Q: The target is a flagellar FlaF family protein: MSARTLSETCEGEALALFLVSDAISLAEEKGDQALMDAAIEKNLDIWLTVKAHCITGSTIFPQHIRNNLMALADYVSRETALIMQGNGGNRSRSLAAINLQIAEGLLESVRNSEVSNDNALENSEKEMHGTLEDSAVH

The starting minibinder is: ERERLKKKLSPRGWRLYERAMKFIDELYDELFAASPDPSAEDRAEFKARKERIKEFLDEFMLKYFA

A model of the two together, with the target as the first chain:
């Protein structure tokens, strides 16, 4: 599989995450659980695809970034289940925010890998993980 | 307007733009179908939201794929 094909797959994943983030936000604004279920099911499908590519190595990213993306996919899976059970709260906002941050990081990493390296996505993930670790400690 | 964007995007960016536009239509049609009894106001709001996300997509593509 060519590096160009893998980069285009990554770009497609980033676009899908960006677009579904808006769908989640709309469903939250409407307060409609059927809309929310539809939006977060689509979101989960995208994240499981990302996870599958990380597992098979069908991606441009090194193992530590793949590990982080897989952990995020697992987090998304658990939050999706809670939202569908009616335990939404701020969970859908968190999912939408994660999608936007990761989408931007994925695109910048693809762009930078064609010029230099993957620093943009790694920095985005470190900022997210650092925030989560701080919250978990306290 | 799309023709202008096509000139500004790389060939790779344009391919992704076309796929994203199709994805937006399908996504928002699926969301609207999940709403069992939409009012006229709801229909207008979904239409306006779809147009707004297409505008955001234009800006997004120019940022990353110009």
């Amino acid at each position: 599989m060519s590096a160009r094909t893998l980069s285009e797959t990554c770009e497609g994943e980033a676009l899908a995450l960006f677009l579904v983030s808006d769908a989640i936000s709309l469903a939250e604004e409407k307060g409609d659980q059927a809309l929310m279920d539809a939006a977060i099911e689509k979101n989960l499908d995208i994240w499981l695809t990302v996870k599958a590519h990380c597992i098979t190595g069908s991606t441009i990213f090194p193992q530590h970034i793949r590990n982080n993306l897989m952990a995020l996919a697992d987090y998304v899976s658990r939050e999706t289940a809670l939202i569908m059970q009616g335990n939404g709260g701020n969970r859908s906002r968190s999912l939408a925010a994660i999608n936007l941050q990761i989408a931007e990081g994925l695109l910048e990493s693809v762009r930078n890998s064609e010029v230099s390296n993957d620093n943009a996505l790694e920095n985005s993930e470190k900022e997210m993980h650092g925030t989560l670790e701080d919250s978990a400690v306290h | 307007e799309r023709e202008r964007l096509k000139k500004k995007l790389s060939p790779r960016g344009w391919r992704l733009y076309e796929r994203a536009m199709k994805f937006i239509d399908e996504l928002y049609d699926e969301l609207f179908a999940a709403s069992p009894d939409p009012s006229a106001e709801d229909r207008a709001e979904f239409k306006a939201r779809k147009e707004r996300i297409k505008e955001f997509l234009d800006e997004f593509m120019l940022k990353y794929f110009a």

All structures and outcomes here are computed by a prediction model, with no experimental confirmation.

What happens in the first trial, with R15K+F46Q in the binder?

A: Predicted affinity falls sharply. Originally, binder R15 forms a salt bridge with target E8, while binder F46 rests against target L26 and L35. The variant cannot be placed reliably, so its contacts are unknown and either substitution could be responsible.

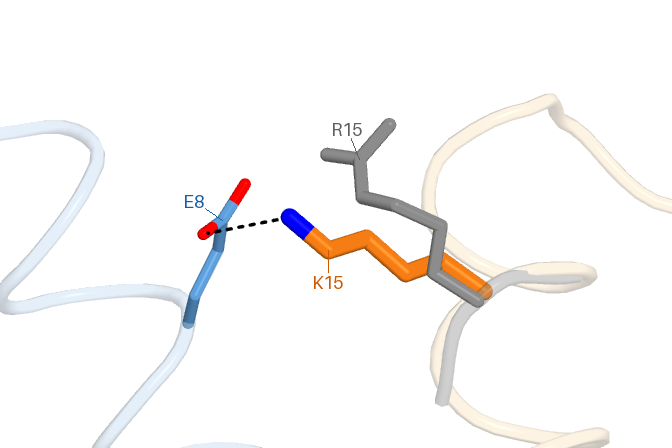
R15K beside target E8, with the old side chain gray, the new one orange and target residues blue. Dashes in these pictures mark polar contacts in a single prediction; the text follows the consensus of the predictions, so the two can differ.

Q: How does L31Q+Y64W fare?

A: It ranks far lower than the start. Binder L31, on helix 2, covers a nonpolar patch of target A23, L35, A38 and A39. Glutamine hydrogen-bonds to the backbone there but loses the last two residues. Tryptophan at binder position 64 touches more of the target but gives up a hydrogen bond to target E108. Either trade could be costly.

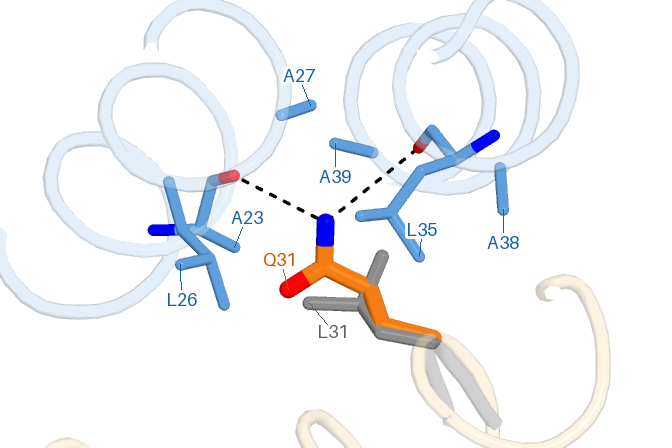
L31Q with target A23, L35, A38 and A39.

Q: And I53V+F56L?

A: The modelled interface improves greatly, making this the best design so far. Both helix 3 side chains shrink. Valine keeps isoleucine's contact with target D22 but loses target F18 and L19, and binder position 56 only grazes the target before and after. Less bulk may let the helices settle better, though the contacts do not clearly explain the gain. Both substitutions carry forward.

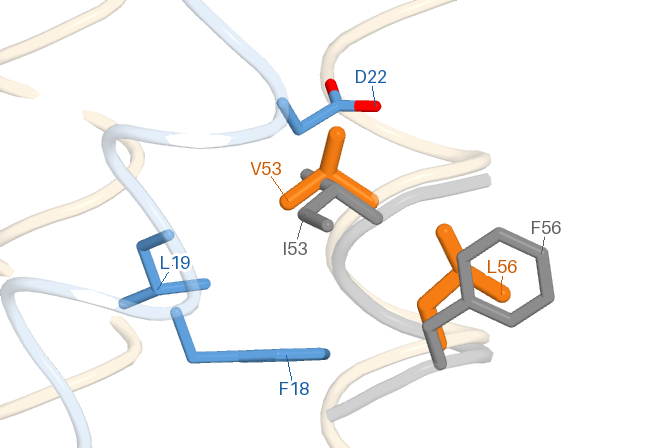
I53V+F56L with target F18, L19 and D22.

Q: What does E30Q+F65W do?

A: It gives a poorer predicted binder. Binder position 30 loses its faint contact with target K42. Tryptophan keeps phenylalanine's contacts with target E11 and L107, adding a hydrogen bond to the former and reaching target L15. Lost charge or extra bulk might outweigh those additions.

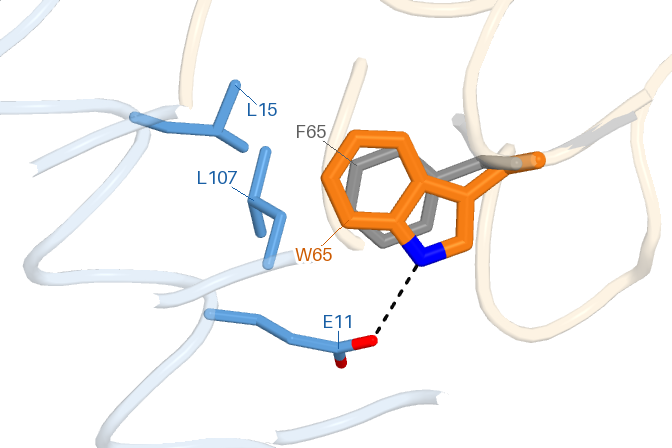
F65W with target E11, L15 and L107.

Q: What about I24V+L31Y?

A: By the model, this is much less likely to bind. Binder I24 normally touches target L19, and binder L31 fills the alanine-rich patch. Tyrosine may be too large there, but no dependable arrangement of the complex emerges to show it.

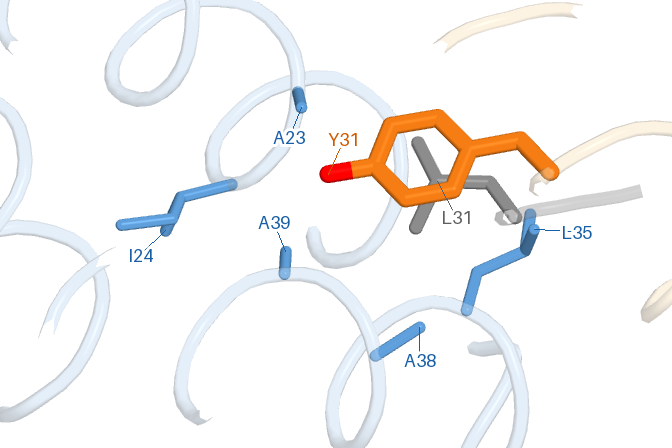
L31Y with target A23, L35, A38 and A39.

Q: And I24V+A66I?

A: The ranking is about level, so neither is kept. Valine still meets target L19, and binder position 66 makes no lasting contact either way. Valine's tolerance here points to L31Y as the likelier problem in the previous trial.

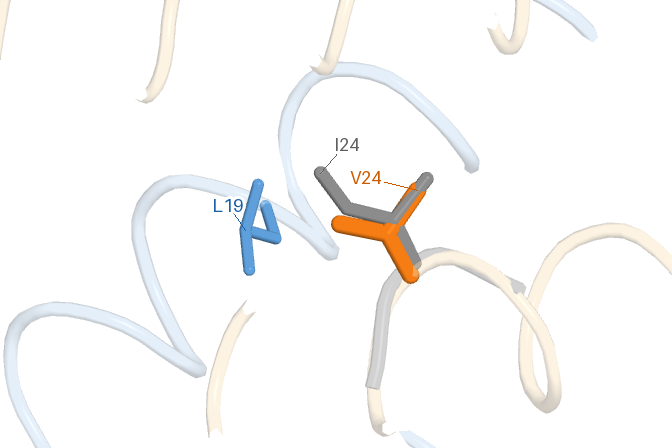
I24V beside target L19.

Q: How does E30F+F65Y compare?

A: It ranks lower. Phenylalanine at binder position 30 trades a marginal contact with target K42 for one with target A38. Tyrosine hydrogen-bonds to target E11 but leaves target L107, as does binder Y64, and binder M61 loses target L15. The new polar contact may not repay the lost nonpolar packing.

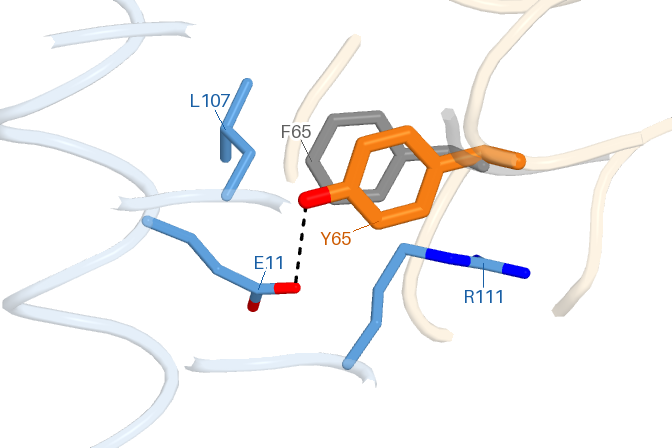
F65Y with target E11, L107 and R111.

Q: What comes of R49L+L56F?

A: Predicted affinity falls steeply. Binder R49 forms salt bridges with target D22 and E29, which leucine cannot do, while L56F restores the bulky ring near target F18. Either could matter, and the variant's placement is too uncertain to interpret.

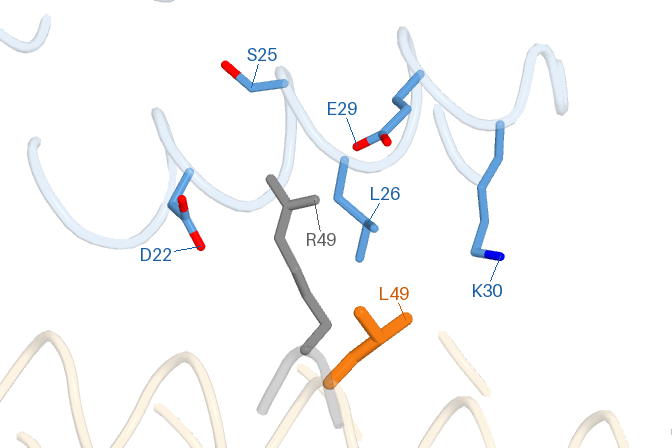
R49L with target D22, L26 and E29.

Q: And Y28V+L57V?

A: This is a far poorer predicted binder, with no trustworthy fit to the target. Binder Y28 hydrogen-bonds to target D22 and the backbone of target A23, and binder L57 lightly brushes target L15 and F18. Valine is shorter and less suited to helices, so reach or helix stability may suffer.

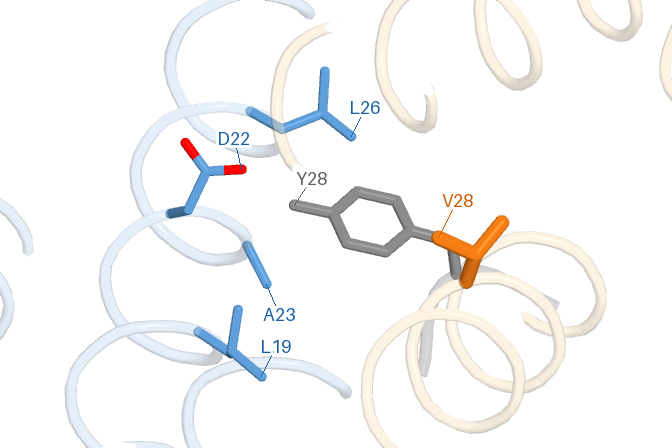
Y28V with target L19, D22, A23 and L26.

Q: What is the effect of L16Y+L56V?

A: Predicted affinity is essentially unchanged, and the best design so far stands. Tyrosine retains leucine's contacts with target E11 and L15 and adds a hydrogen bond to target T9, while valine sits against target F18. However, binder R12 loses its salt bridge to target E114, so gains and losses may cancel.

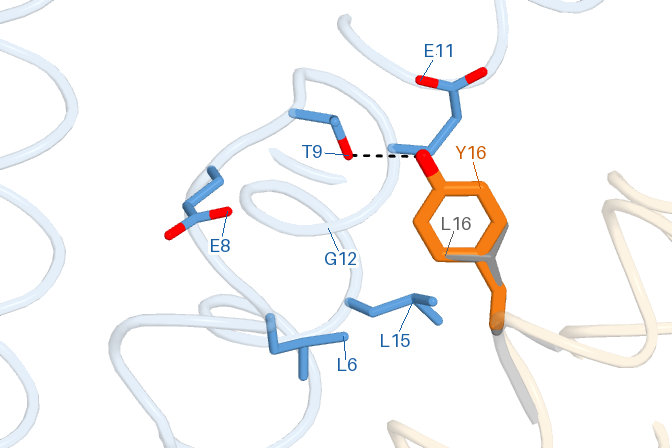
L16Y with target T9, E11, G12 and L15.

Q: How about L31S+E45L?

A: The design ranks far lower. Small, polar serine replaces the leucine on the target's nonpolar patch, and E45L removes the charge that pairs with target K30. Both are plausible costs, though the model offers no reliable new contacts.

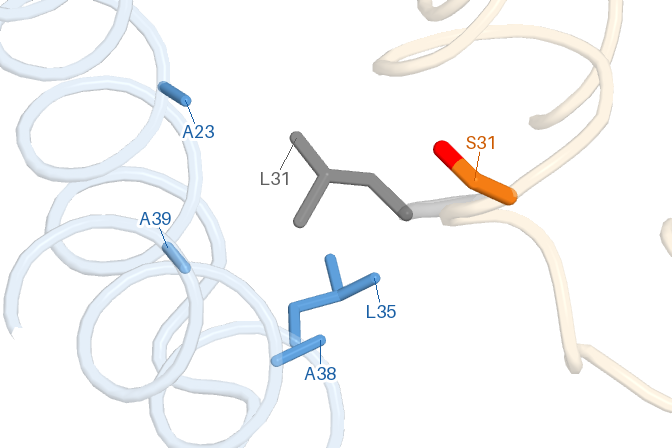
L31S, laid onto the earlier design's pose, with target A23, L35, A38 and A39.

Q: And I24L+E59G?

A: Predicted affinity rises, and this becomes the best design so far. Leucine touches target L19 as isoleucine does, and binder position 59 has no stable target contact before or after. Elsewhere, binder A20 and L56 settle against target L15 and F18 respectively, and binder E30 regains a salt bridge to target K42, while binder Y28 loses its hydrogen bonds. This suggests a shift in seating, which cannot be assigned to either substitution alone.

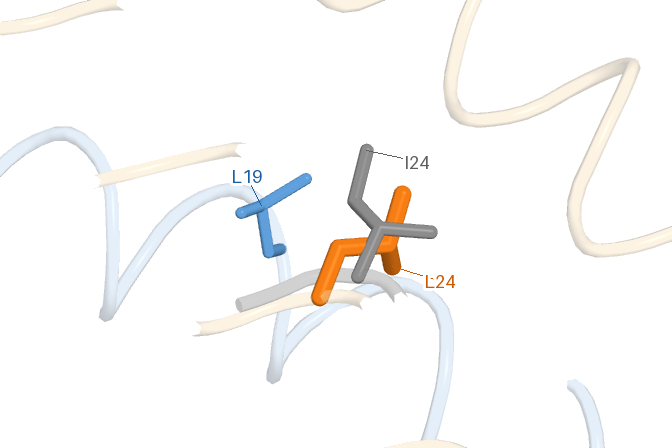
I24L beside target L19.

Q: What does R19M+K63R change?

A: The ranking hardly moves, so neither is adopted. Binder position 19 loses only a glancing contact with target E8. Arginine preserves lysine's salt bridge to target E104, which may be what counts there, and a backbone hydrogen bond to target R111 brings no evident benefit.

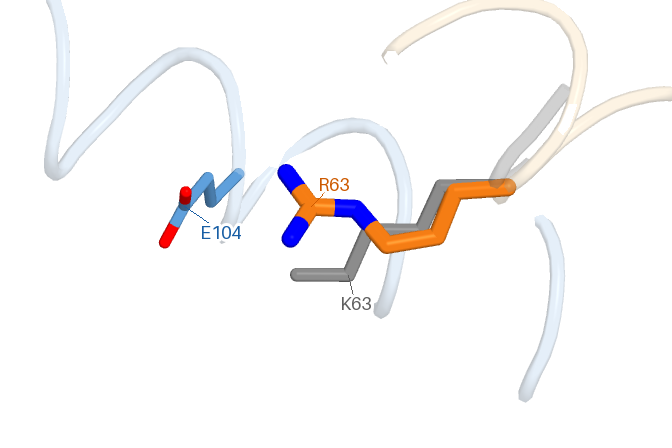
K63R beside target E104.

Q: What happens with F23M+L24M?

A: The modelled interface deteriorates badly. Binder F23, on helix 2, lies among target A16, L19, V20, K42 and I46. Methionine picks up target L15 but loses the last three. Binder position 24 still meets target L19, so the missing ring seems the likelier cause, though it is not isolated.

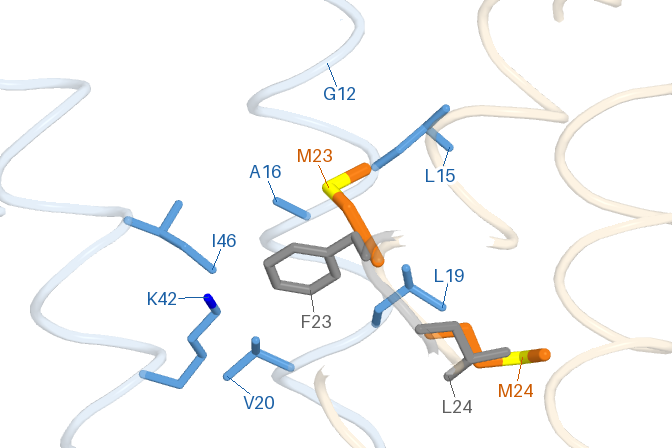
F23M+L24M with target A16, L19, V20, K42 and I46.

Q: And A40E+K63R?

A: It is about as likely to bind, by the model, and is not carried forward. Binder position 40 stays clear of the interface. This time arginine only skims target E104 and R111, suggesting that lysine's salt bridge is not essential.

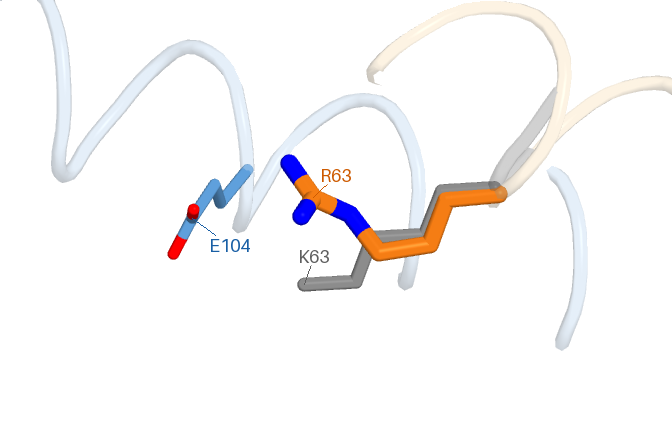
K63R with target E104.

Q: How does R49L+L56I do?

A: It ranks much lower. Leucine keeps arginine's contact with target L26 but forfeits the salt bridges to target D22 and E29, and binder D42 parts from target K30. Binder position 56 still touches target F18. Both trials containing R49L fall heavily, which implicates the lost positive charge.

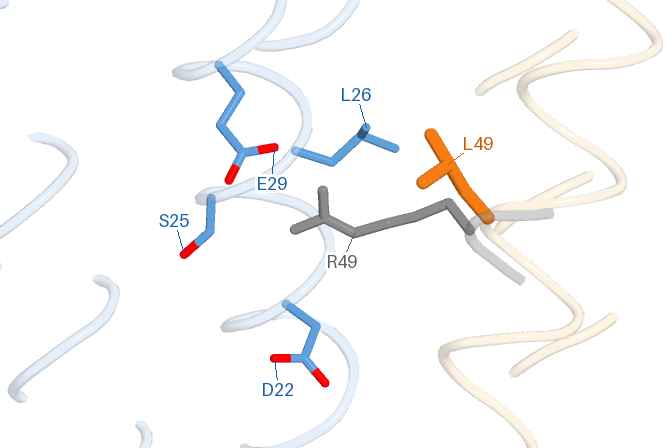
R49L with target D22, S25, L26 and E29.

Q: And L31A+Y64F?

A: There is a large fall in predicted affinity. Alanine keeps leucine's contact with target L35 but no longer reaches target A39. Phenylalanine stays against target L107 and E108 but loses tyrosine's contacts with target R111. Either trimmed side chain could be responsible.

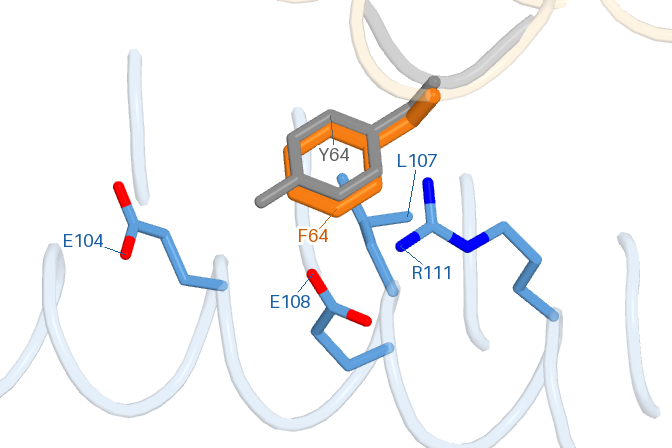
Y64F with target E104, L107, E108 and R111.

Q: Which design is best overall?

A: The one carrying I24L+I53V+F56L+E59G, which ranks far higher than the start and has a confidently predicted interface: ERERLKKKLSPRGWRLYERAMKFLDELYDELFAASPDPSAEDRAEFKARKERVKELLDGFMLKYFA

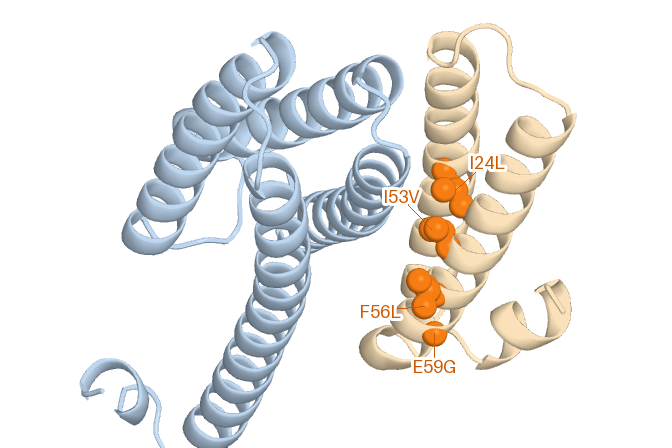
The final complex, with the target pale blue, the binder pale orange and side chains that differ from the start as orange spheres.

Q: What does this target want from a binder?

A: The predictions favor a nonpolar face on helices 2 and 3, bordered by complementary charges. On helix 2, that means an aromatic ring at binder position 23, against target L19, V20 and I46, and leucine at binder position 31, against target L35 and A39. Every replacement of that leucine, whether smaller, larger or polar, comes with a large drop.

On helix 3, they favor arginine at binder position 49, facing target D22 and E29, and modest aliphatic side chains at binder positions 53 and 56. Binder F60, Y64 and F65 gather their rings around target L107. Salt bridges from binder R12 and R15 to target glutamates, and from binder D42 and E45 to target K30, line the edges, though their individual worth is untested. Binder positions 16, 19, 24, 40, 63 and 66 appear to tolerate some change.

Because the substitutions come in pairs, these preferences are inferences. The predictions argue against removing binder F23's ring or binder R49's charge, replacing binder L31, or exchanging the rings at binder positions 64 and 65, even when a new hydrogen bond appears.